# A nanobody against an antirestriction protein

Target, antirestriction protein: MHQNINTSEAIRLLKEDNYANWSWSGAQALVEYIEDLESSEDIRIEFDEVAFRCDFSEYSSALEAAQDYGFIPEDDEDEDDVESSAIAYLEDKTTVIKFEGGVIIQQF

Starting nanobody, numbered sequentially: QVQLQESGGGLVQPGGSLRLSCAASGDISAALESGWYRQSPGKQRELVATILKYGLIMHVYSVKGRFTISRENAKNAWYLQMNSLKPEDTGVYYCHAKWTPRIESWGQGTQVTVSS

Predicted complex (target, then binder):
Amino acid sequence: MHQNINTSEAIRLLKEDNYANWSWSGAQALVEYIEDLESSEDIRIEFDEVAFRCDFSEYSSALEAAQDYGFIPEDDEDEDDVESSAIAYLEDKTTVIKFEGGVIIQQF
Amino acid sequence: QVQLQESGGGLVQPGGSLRLSCAASGDISAALESGWYRQSPGKQRELVATILKYGLIMHVYSVKGRFTISRENAKNAWYLQMNSLKPEDTGVYYCHAKWTPRIESWGQGTQVTVSS
Repeated sequence: MHQNINTSEAIRLLKEDNYANWSWSGAQALVEYIEDLESSEDIRIEFDEVAFRCDFSEYSSALEAAQDYGFIPEDDEDEDDVESSAIAYLEDKTTVIKFEGGVIIQQF
Repeated sequence: QVQLQESGGGLVQPGGSLRLSCAASGDISAALESGWYRQSPGKQRELVATILKYGLIMHVYSVKGRFTISRENAKNAWYLQMNSLKPEDTGVYYCHAKWTPRIESWGQGTQVTVSS
């Protein structure tokens, strides 16, 4: 995150946003994604909890996210195959942050 | 394919200001990112600032507090207000927009020269 706010503080601030429903693992994944961008691109991203919740959304699965954007799962796929297809659908259209409790996508 | 055209570049003294504009030939309301890159002689093109669809701003450290990016979806345009310009800001400035990870457009560039 921005050098004036450490990782734990940023996660806590996201969790304290009453207008967002970030899980702890989701908030951690978003903060880590932002910090990786800042490091790898040598850039600064201002901490702005409103901008974060407006540009990014957390879902419990890629399928759930993809269906909001028009994905139609095939009837005969098992759960893991459907999830993989949903991830591919989303990655063709936007930024996808995968973590062990779900996904975060850049809204599109 | 959406076409992008920069304007507002030029020659300015150190400490001066310029406002760059990017005009798009089509709808930018769906663009995931719209921003500005620059390239100095002998260097690779680098991000200057970008604004995401819903307002998250990213910028290179060297322009903090001096450059402001904004976006007007209704006009299919975005802007870079550059204040307190330094010789190191000299370069060709390109506007850029991205609608998907694979669909993006670049302008042809506008020269910005900061010199006594």

All structures are models, and computation, not measurement, decides whether an edit strengthens, weakens or maintains binding.

## CDR2 and the neighbouring loops

Mutant 1 has alanine in place of Tyr54 and leucine in place of Met58, both in the binder's CDR2. It ranks worse than the starting design, which remains the reference. Alanine keeps tyrosine's contacts with target Cys54 and Asp55 but does not reach Gln107. Leucine still lies against target Ile43 and Ile45 but loses Leu37. Either edit could be responsible.

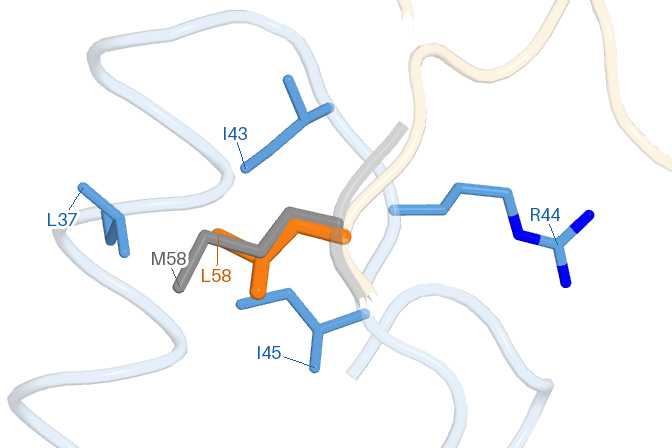
Leucine (orange) in place of Met58 (gray), with target Leu37, Ile43, Arg44 and Ile45 (blue). These views use one predicted model apiece and draw its polar contacts as dashes; the text goes by what most predictions agree on, which may be fewer bonds.

Mutant 2, with isoleucine in place of Leu52 and tyrosine in place of CDR3's Pro101, is predicted to be deleterious. Isoleucine trades target Phe56 for Gln106. Proline rests on target Asp92, Lys93 and Thr94, whereas tyrosine touches only Lys93. Binder Leu32 also loses packing, and Lys53 its backbone hydrogen bond to target Asp55, suggesting that the whole binder shifts.

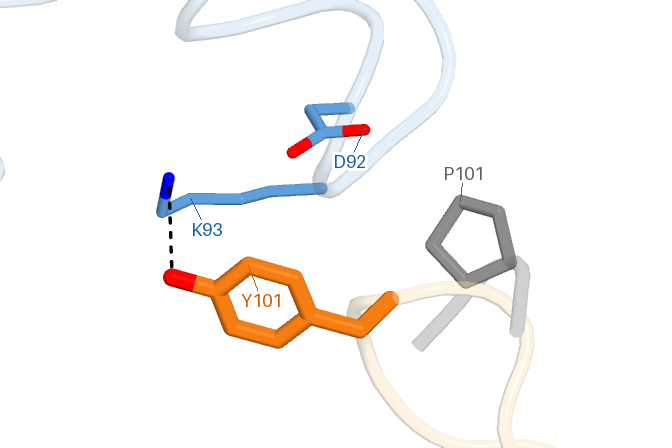
Tyrosine in place of Pro101 near target Asp92 and Lys93, with the old binder overlaid on the new pose.

Mutant 3 carries valine in place of Leu56 and asparagine in place of Thr100, and it ranks better. Valine gives up target Ile45, keeps Ala51 and Phe52, and adds packing on Asp55. Next door, binder Ile57 now touches target Glu46 and forms a backbone-to-backbone hydrogen bond with it. The shorter valine may let the chains draw together, though asparagine, which touches target Lys93 as threonine does, could contribute. Both edits enter the reference.

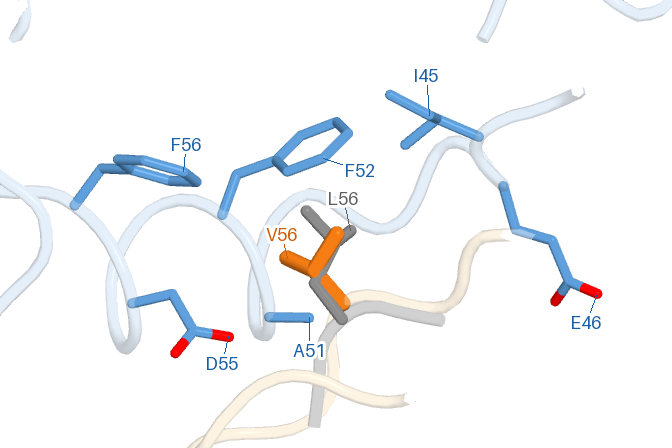
Valine in place of Leu56, among target Ile45, Glu46, Ala51, Phe52, Asp55 and Phe56.

In mutant 4, phenylalanine in place of CDR1's Leu32 and histidine in place of Pro101 are together predicted to be deleterious. Leucine packs against target Thr94, Gln106 and Phe108, and its backbone hydrogen-bonds to Gln106. The larger ring loses Gln106 entirely. Histidine keeps proline's neighbours and adds a hydrogen bond to the backbone of target Glu91, which apparently does not compensate.

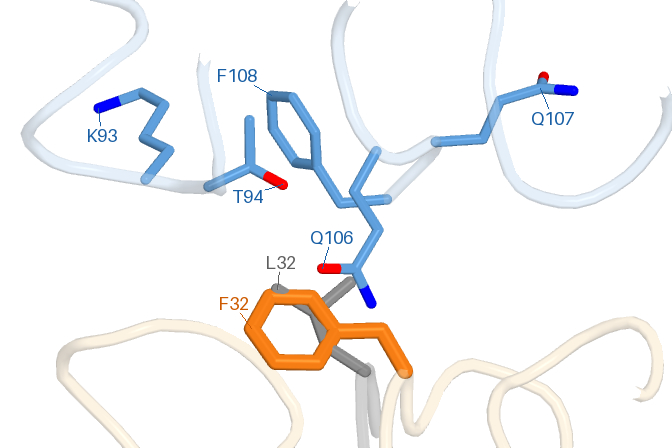
Phenylalanine in place of Leu32, near target Thr94, Gln106 and Phe108.

## The CDR2 turn and target Asp55

Mutant 5, with glycine in place of Tyr54 and valine in place of Ile57, is predicted to be beneficial and becomes the reference. Glycine loses the ring's packing on target Cys54 and Asp55 but keeps the backbone hydrogen bond to Asp55. Valine preserves isoleucine's contacts with target Glu46. No new contact explains the gain. One possibility is that glycine, which allows unusual backbone angles, eases the turn around the target's carboxylate.

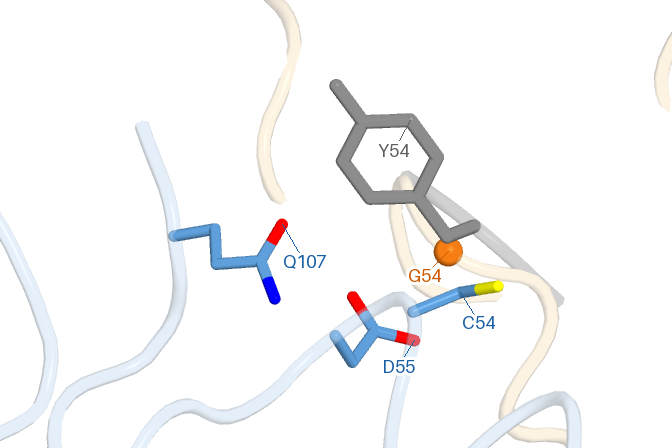
Glycine in place of Tyr54, beside target Cys54, Asp55 and Gln107.

Leucine in place of Gly54 and isoleucine in place of Val56 make mutant 6, which ranks far worse. Both add packing, leucine on target Cys54 and Asp55, and isoleucine on target Phe56. However, binder Val57 loses its hydrogen bond with target Glu46, and binder Leu52 leaves target Asp55. The added bulk may prevent the loop from seating closely.

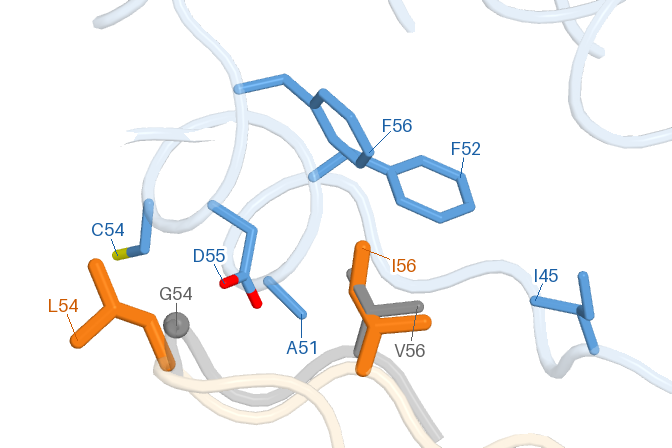
Leucine in place of Gly54 and isoleucine in place of Val56, near target Ala51, Phe52, Cys54, Asp55 and Phe56.

Mutant 7 combines arginine in place of Gly55 with leucine in place of Pro101, and is predicted to be strongly deleterious. The complex cannot be modelled reliably, so its contacts are unknown. In the reference, Gly55 hydrogen-bonds to target Asp55 through its backbone. Arginine complements that charge but may not suit the turn, while removing proline may loosen CDR3.

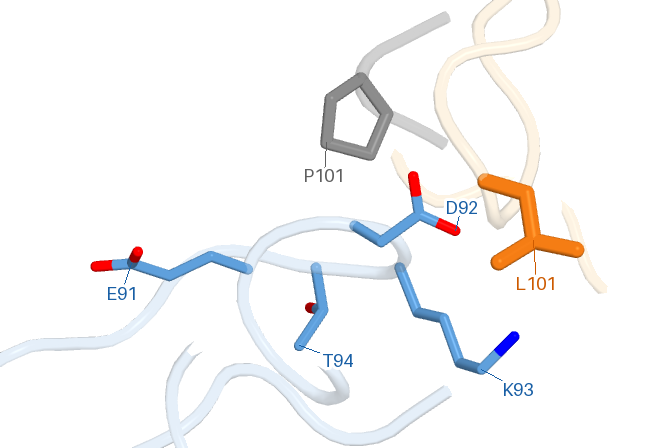
Leucine in place of Pro101, overlaid on the reference pose near target Glu91, Asp92, Lys93 and Thr94.

With glutamine in place of Leu52 and asparagine in place of His59, mutant 8 ranks far worse. Glutamine exchanges leucine's packing on target Asp55 and Phe56 for a hydrogen bond to Gln106. Asparagine retains the backbone pairing with target Arg44 but loses histidine's packing against it. The new polar contact seems a poor return for the surface uncovered.

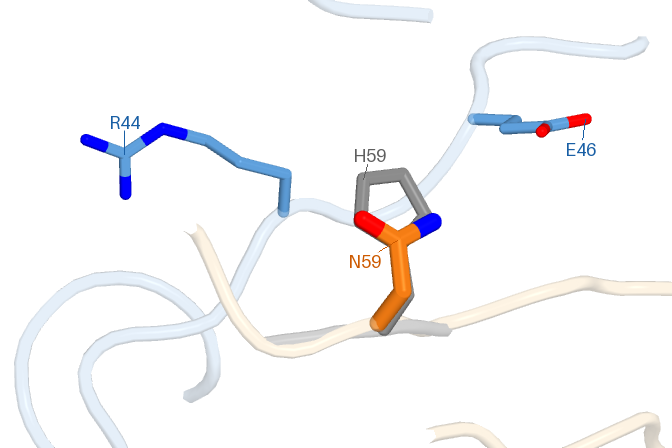
Asparagine in place of His59, beside target Arg44 and Glu46.

Mutant 9 has phenylalanine in place of Gly54 and glycine in place of Pro101. It ranks much worse than the reference. Phenylalanine adds packing on target Cys54 and Asp55. Glycine forms a backbone hydrogen bond with target Asp92, but proline's packing disappears, as does the salt bridge from binder Arg102 to Asp92. Proline's rigidity may help position that arginine.

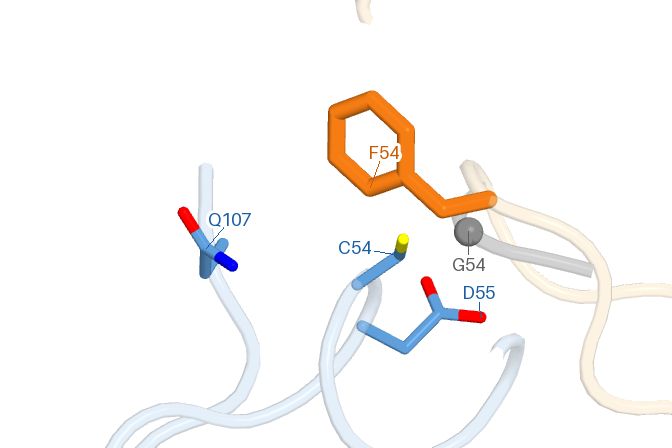
Phenylalanine in place of Gly54, near target Cys54, Asp55 and Gln107.

For mutant 10, leucine in place of Gly54 with isoleucine in place of Val57, the prediction is deleterious. Leucine lies against target Cys54 and Asp55, isoleucine keeps the bond to target Glu46, and binder Met58 gains contact with target Leu37. These contacts do not explain the decline, although it fits a preference for glycine in the turn.

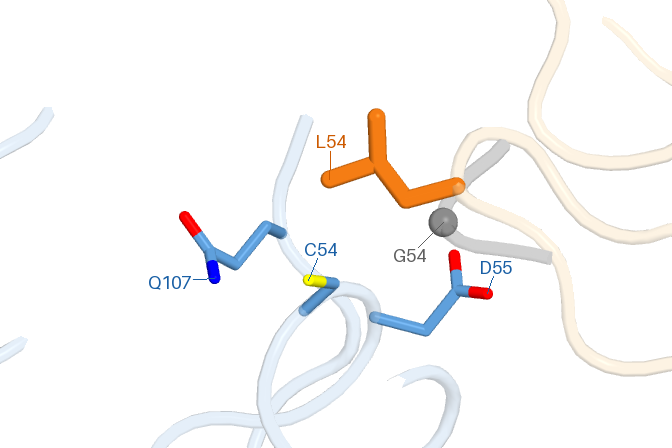
Leucine in place of Gly54, near target Cys54, Asp55 and Gln107.

Mutant 11 puts serine in place of Gly54 and threonine in place of Gly55, and ranks far worse. Serine adds hydrogen bonds to target Asp55 and the backbone of Cys54, while threonine touches target Ala51. Yet binder Val57 loses its bond with target Glu46. Even small side chains here may distort the loop at a cost that local bonds cannot repay.

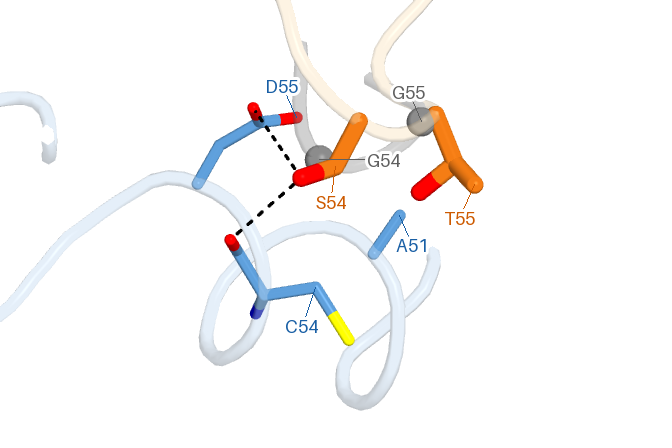
Serine in place of Gly54 and threonine in place of Gly55, with target Ala51, Cys54 and Asp55.

## The nonpolar patch and the acidic residues

Isoleucine in place of Leu52 and lysine in place of Val56, in mutant 12, are predicted to be strongly deleterious. No dependable pose emerges. In the reference, Val56 sits against target Ala51 and Phe52, a nonpolar patch where lysine's charge would probably be costly to bury. The isoleucine, shared with mutant 2, may add to the penalty.

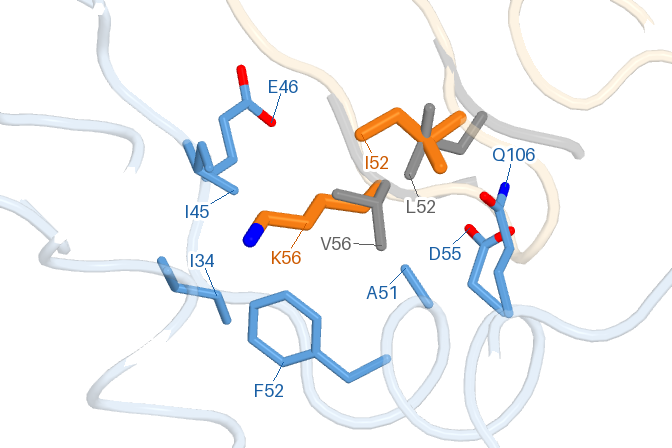
Lysine in place of Val56 and isoleucine in place of Leu52, overlaid on the reference pose near target Ile45, Ala51, Phe52, Asp55 and Gln106.

Mutant 13, with aspartate in place of Gly55 and tyrosine in place of Asn100, ranks far worse. Its placement is too uncertain for contacts to be read. The aspartate would bring negative charge beside the target's own Asp55, a plausible source of repulsion. Tyrosine also adds bulk where asparagine meets target Lys93.

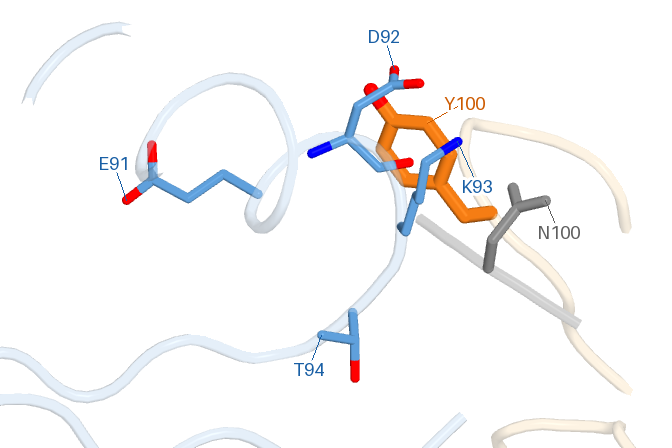
Tyrosine in place of Asn100, overlaid on the reference pose near target Glu91, Asp92, Lys93 and Thr94.

In mutant 14, glutamine in place of Val56 and glutamate in place of Asn100 are predicted to be highly deleterious. Glutamine reaches target Ile45 and hydrogen-bonds to the backbone of Glu46, but stops packing on Asp55 and brings an amide into the nonpolar patch. Glutamate loses the contact with target Lys93 and approaches Asp92, whose like charge probably repels it.

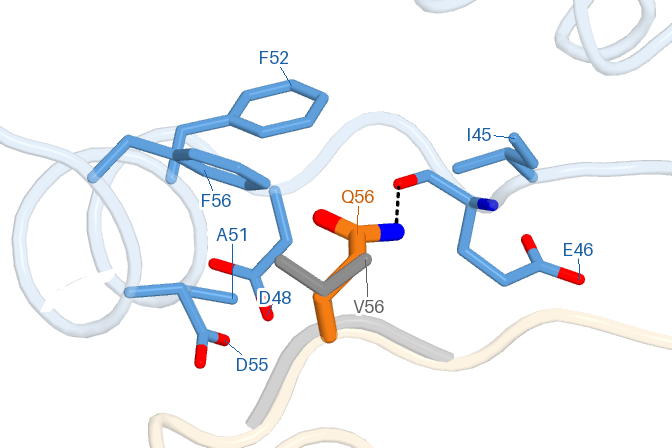
Glutamine in place of Val56, among target Ile45, Glu46, Ala51, Phe52 and Asp55.

## The backbone near target Glu46 and the flanking loops

Mutant 15 has asparagine in place of Lys53 and lysine in place of Val57. The pair is predicted to be neutral, and the reference is unchanged. Asparagine keeps the backbone hydrogen bond to target Asp55. The new lysine keeps the one with target Glu46, although valine's packing there is lost. Both positions seem to work largely through the backbone, which would allow some side-chain freedom.

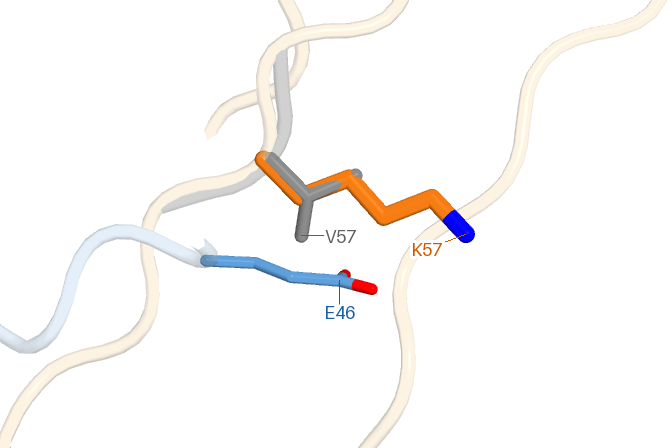
Lysine in place of Val57, beside target Glu46.

Mutant 16, with leucine in place of Val56 and threonine in place of Val57, ranks worse. Leucine regains target Ile45 but no longer packs on Asp55. Threonine only grazes target Arg44, Ile45 and Glu46, and the backbone bond to Glu46 is gone. The starting design also has Leu56 and lacks this bond, suggesting that leucine holds the chains apart.

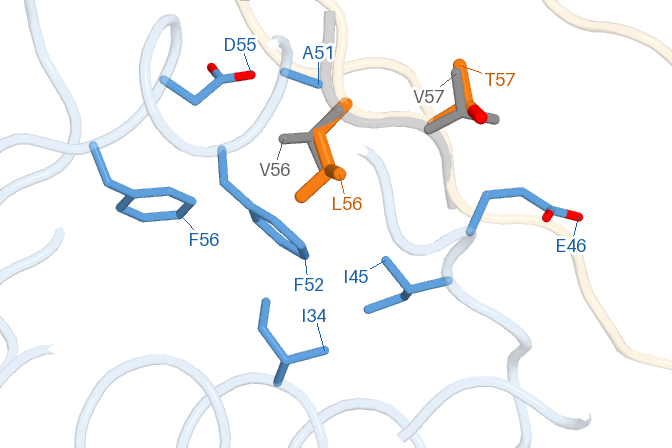
Leucine in place of Val56 and threonine in place of Val57, near target Ile45, Glu46, Ala51, Phe52 and Asp55.

Tyrosine in place of Gly54 and leucine in place of Val56 restore two starting residues in mutant 17, which ranks far worse. Tyrosine covers target Cys54, Asp55 and Gln107, and leucine reaches target Ile45. Binder Val57, though unedited, loses its bond with target Glu46. Again, close backbone pairing appears to matter more than wider side-chain coverage.

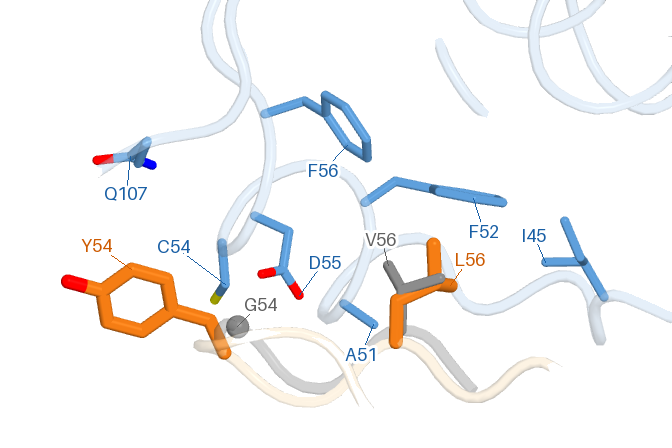
Tyrosine in place of Gly54 and leucine in place of Val56, near target Ile45, Ala51, Phe52, Cys54, Asp55 and Gln107.

Mutant 18 pairs aspartate in place of Gly55 with glycine in place of Pro101, and is predicted to be strongly deleterious. The model does not settle on a trustworthy arrangement. Mutant 9 retains a pose with the same Gly101, so suspicion falls on the aspartate, which would face target Asp55 as in mutant 13.

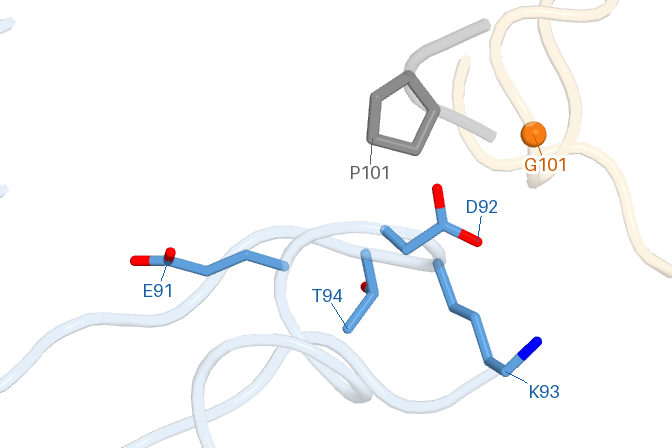
Glycine in place of Pro101, overlaid on the reference pose near target Glu91, Asp92, Lys93 and Thr94.

With tyrosine in place of Leu32 and asparagine in place of Val57, mutant 19 ranks much worse. Tyrosine keeps target Thr94 and Gln106 but loses Phe108. Asparagine keeps the backbone bond with target Glu46 without packing on it. Mutant 15 tolerates the same loss of packing, so a poor fit of the aromatic ring is the likelier cause.

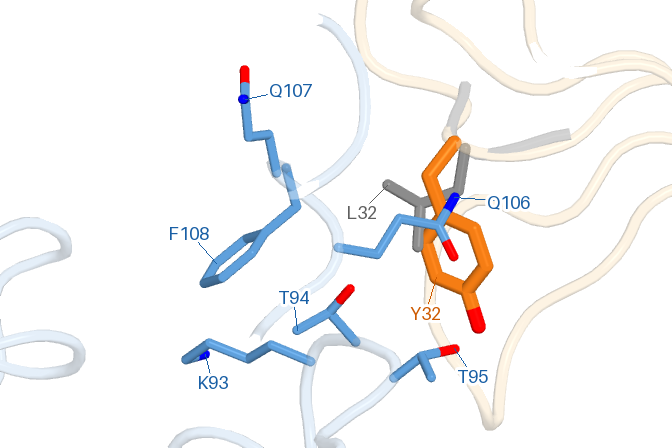
Tyrosine in place of Leu32, near target Thr94, Gln106 and Phe108.

## The whole interface

The best design is mutant 5: QVQLQESGGGLVQPGGSLRLSCAASGDISAALESGWYRQSPGKQRELVATILKGGVVMHVYSVKGRFTISRENAKNAWYLQMNSLKPEDTGVYYCHAKWNPRIESWGQGTQVTVSS

It has glycine in place of Tyr54, valine in place of Leu56, valine in place of Ile57 and asparagine in place of Thr100. It ranks far better than the start, and its interface is predicted with confidence.

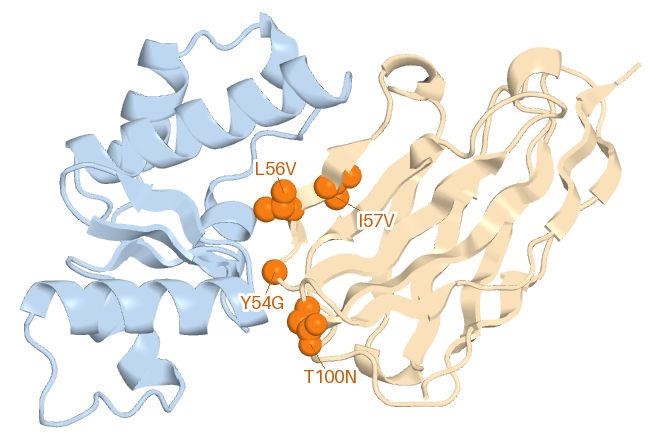
The final complex, with the target pale blue, the binder pale orange and side chains that differ from the start as orange spheres.

Because the edits come in pairs, preferences at single positions are inferences. The predictions favor a compact CDR2 whose backbone, from binder positions 53 to 56, hydrogen-bonds to target Asp55. Glycine suits positions 54 and 55, and a small nonpolar valine at 56 fits against target Ala51 and Phe52. Binder positions 57 and 59 pair their backbones with target Glu46 and Arg44, with valine or lysine acceptable at 57 and histidine favored at 59.

Around this core, the models favor binder Leu52 against target Phe56, Met58 against target Ile43 and Ile45, and Leu32 against target Thr94, Gln106 and Phe108. In CDR3, they favor a small, uncharged residue at 100, rigid Pro101 resting on target residues 92 to 94, and positive Arg102 paired with target Asp92.

The predictions argue against bulk in the CDR2 turn, larger or polar side chains at binder position 56, aromatic rings at 32, replacing Pro101, and negative charge beside target Asp55 or Asp92. Above all, they disfavor extra side-chain contact gained at the expense of the backbone fit.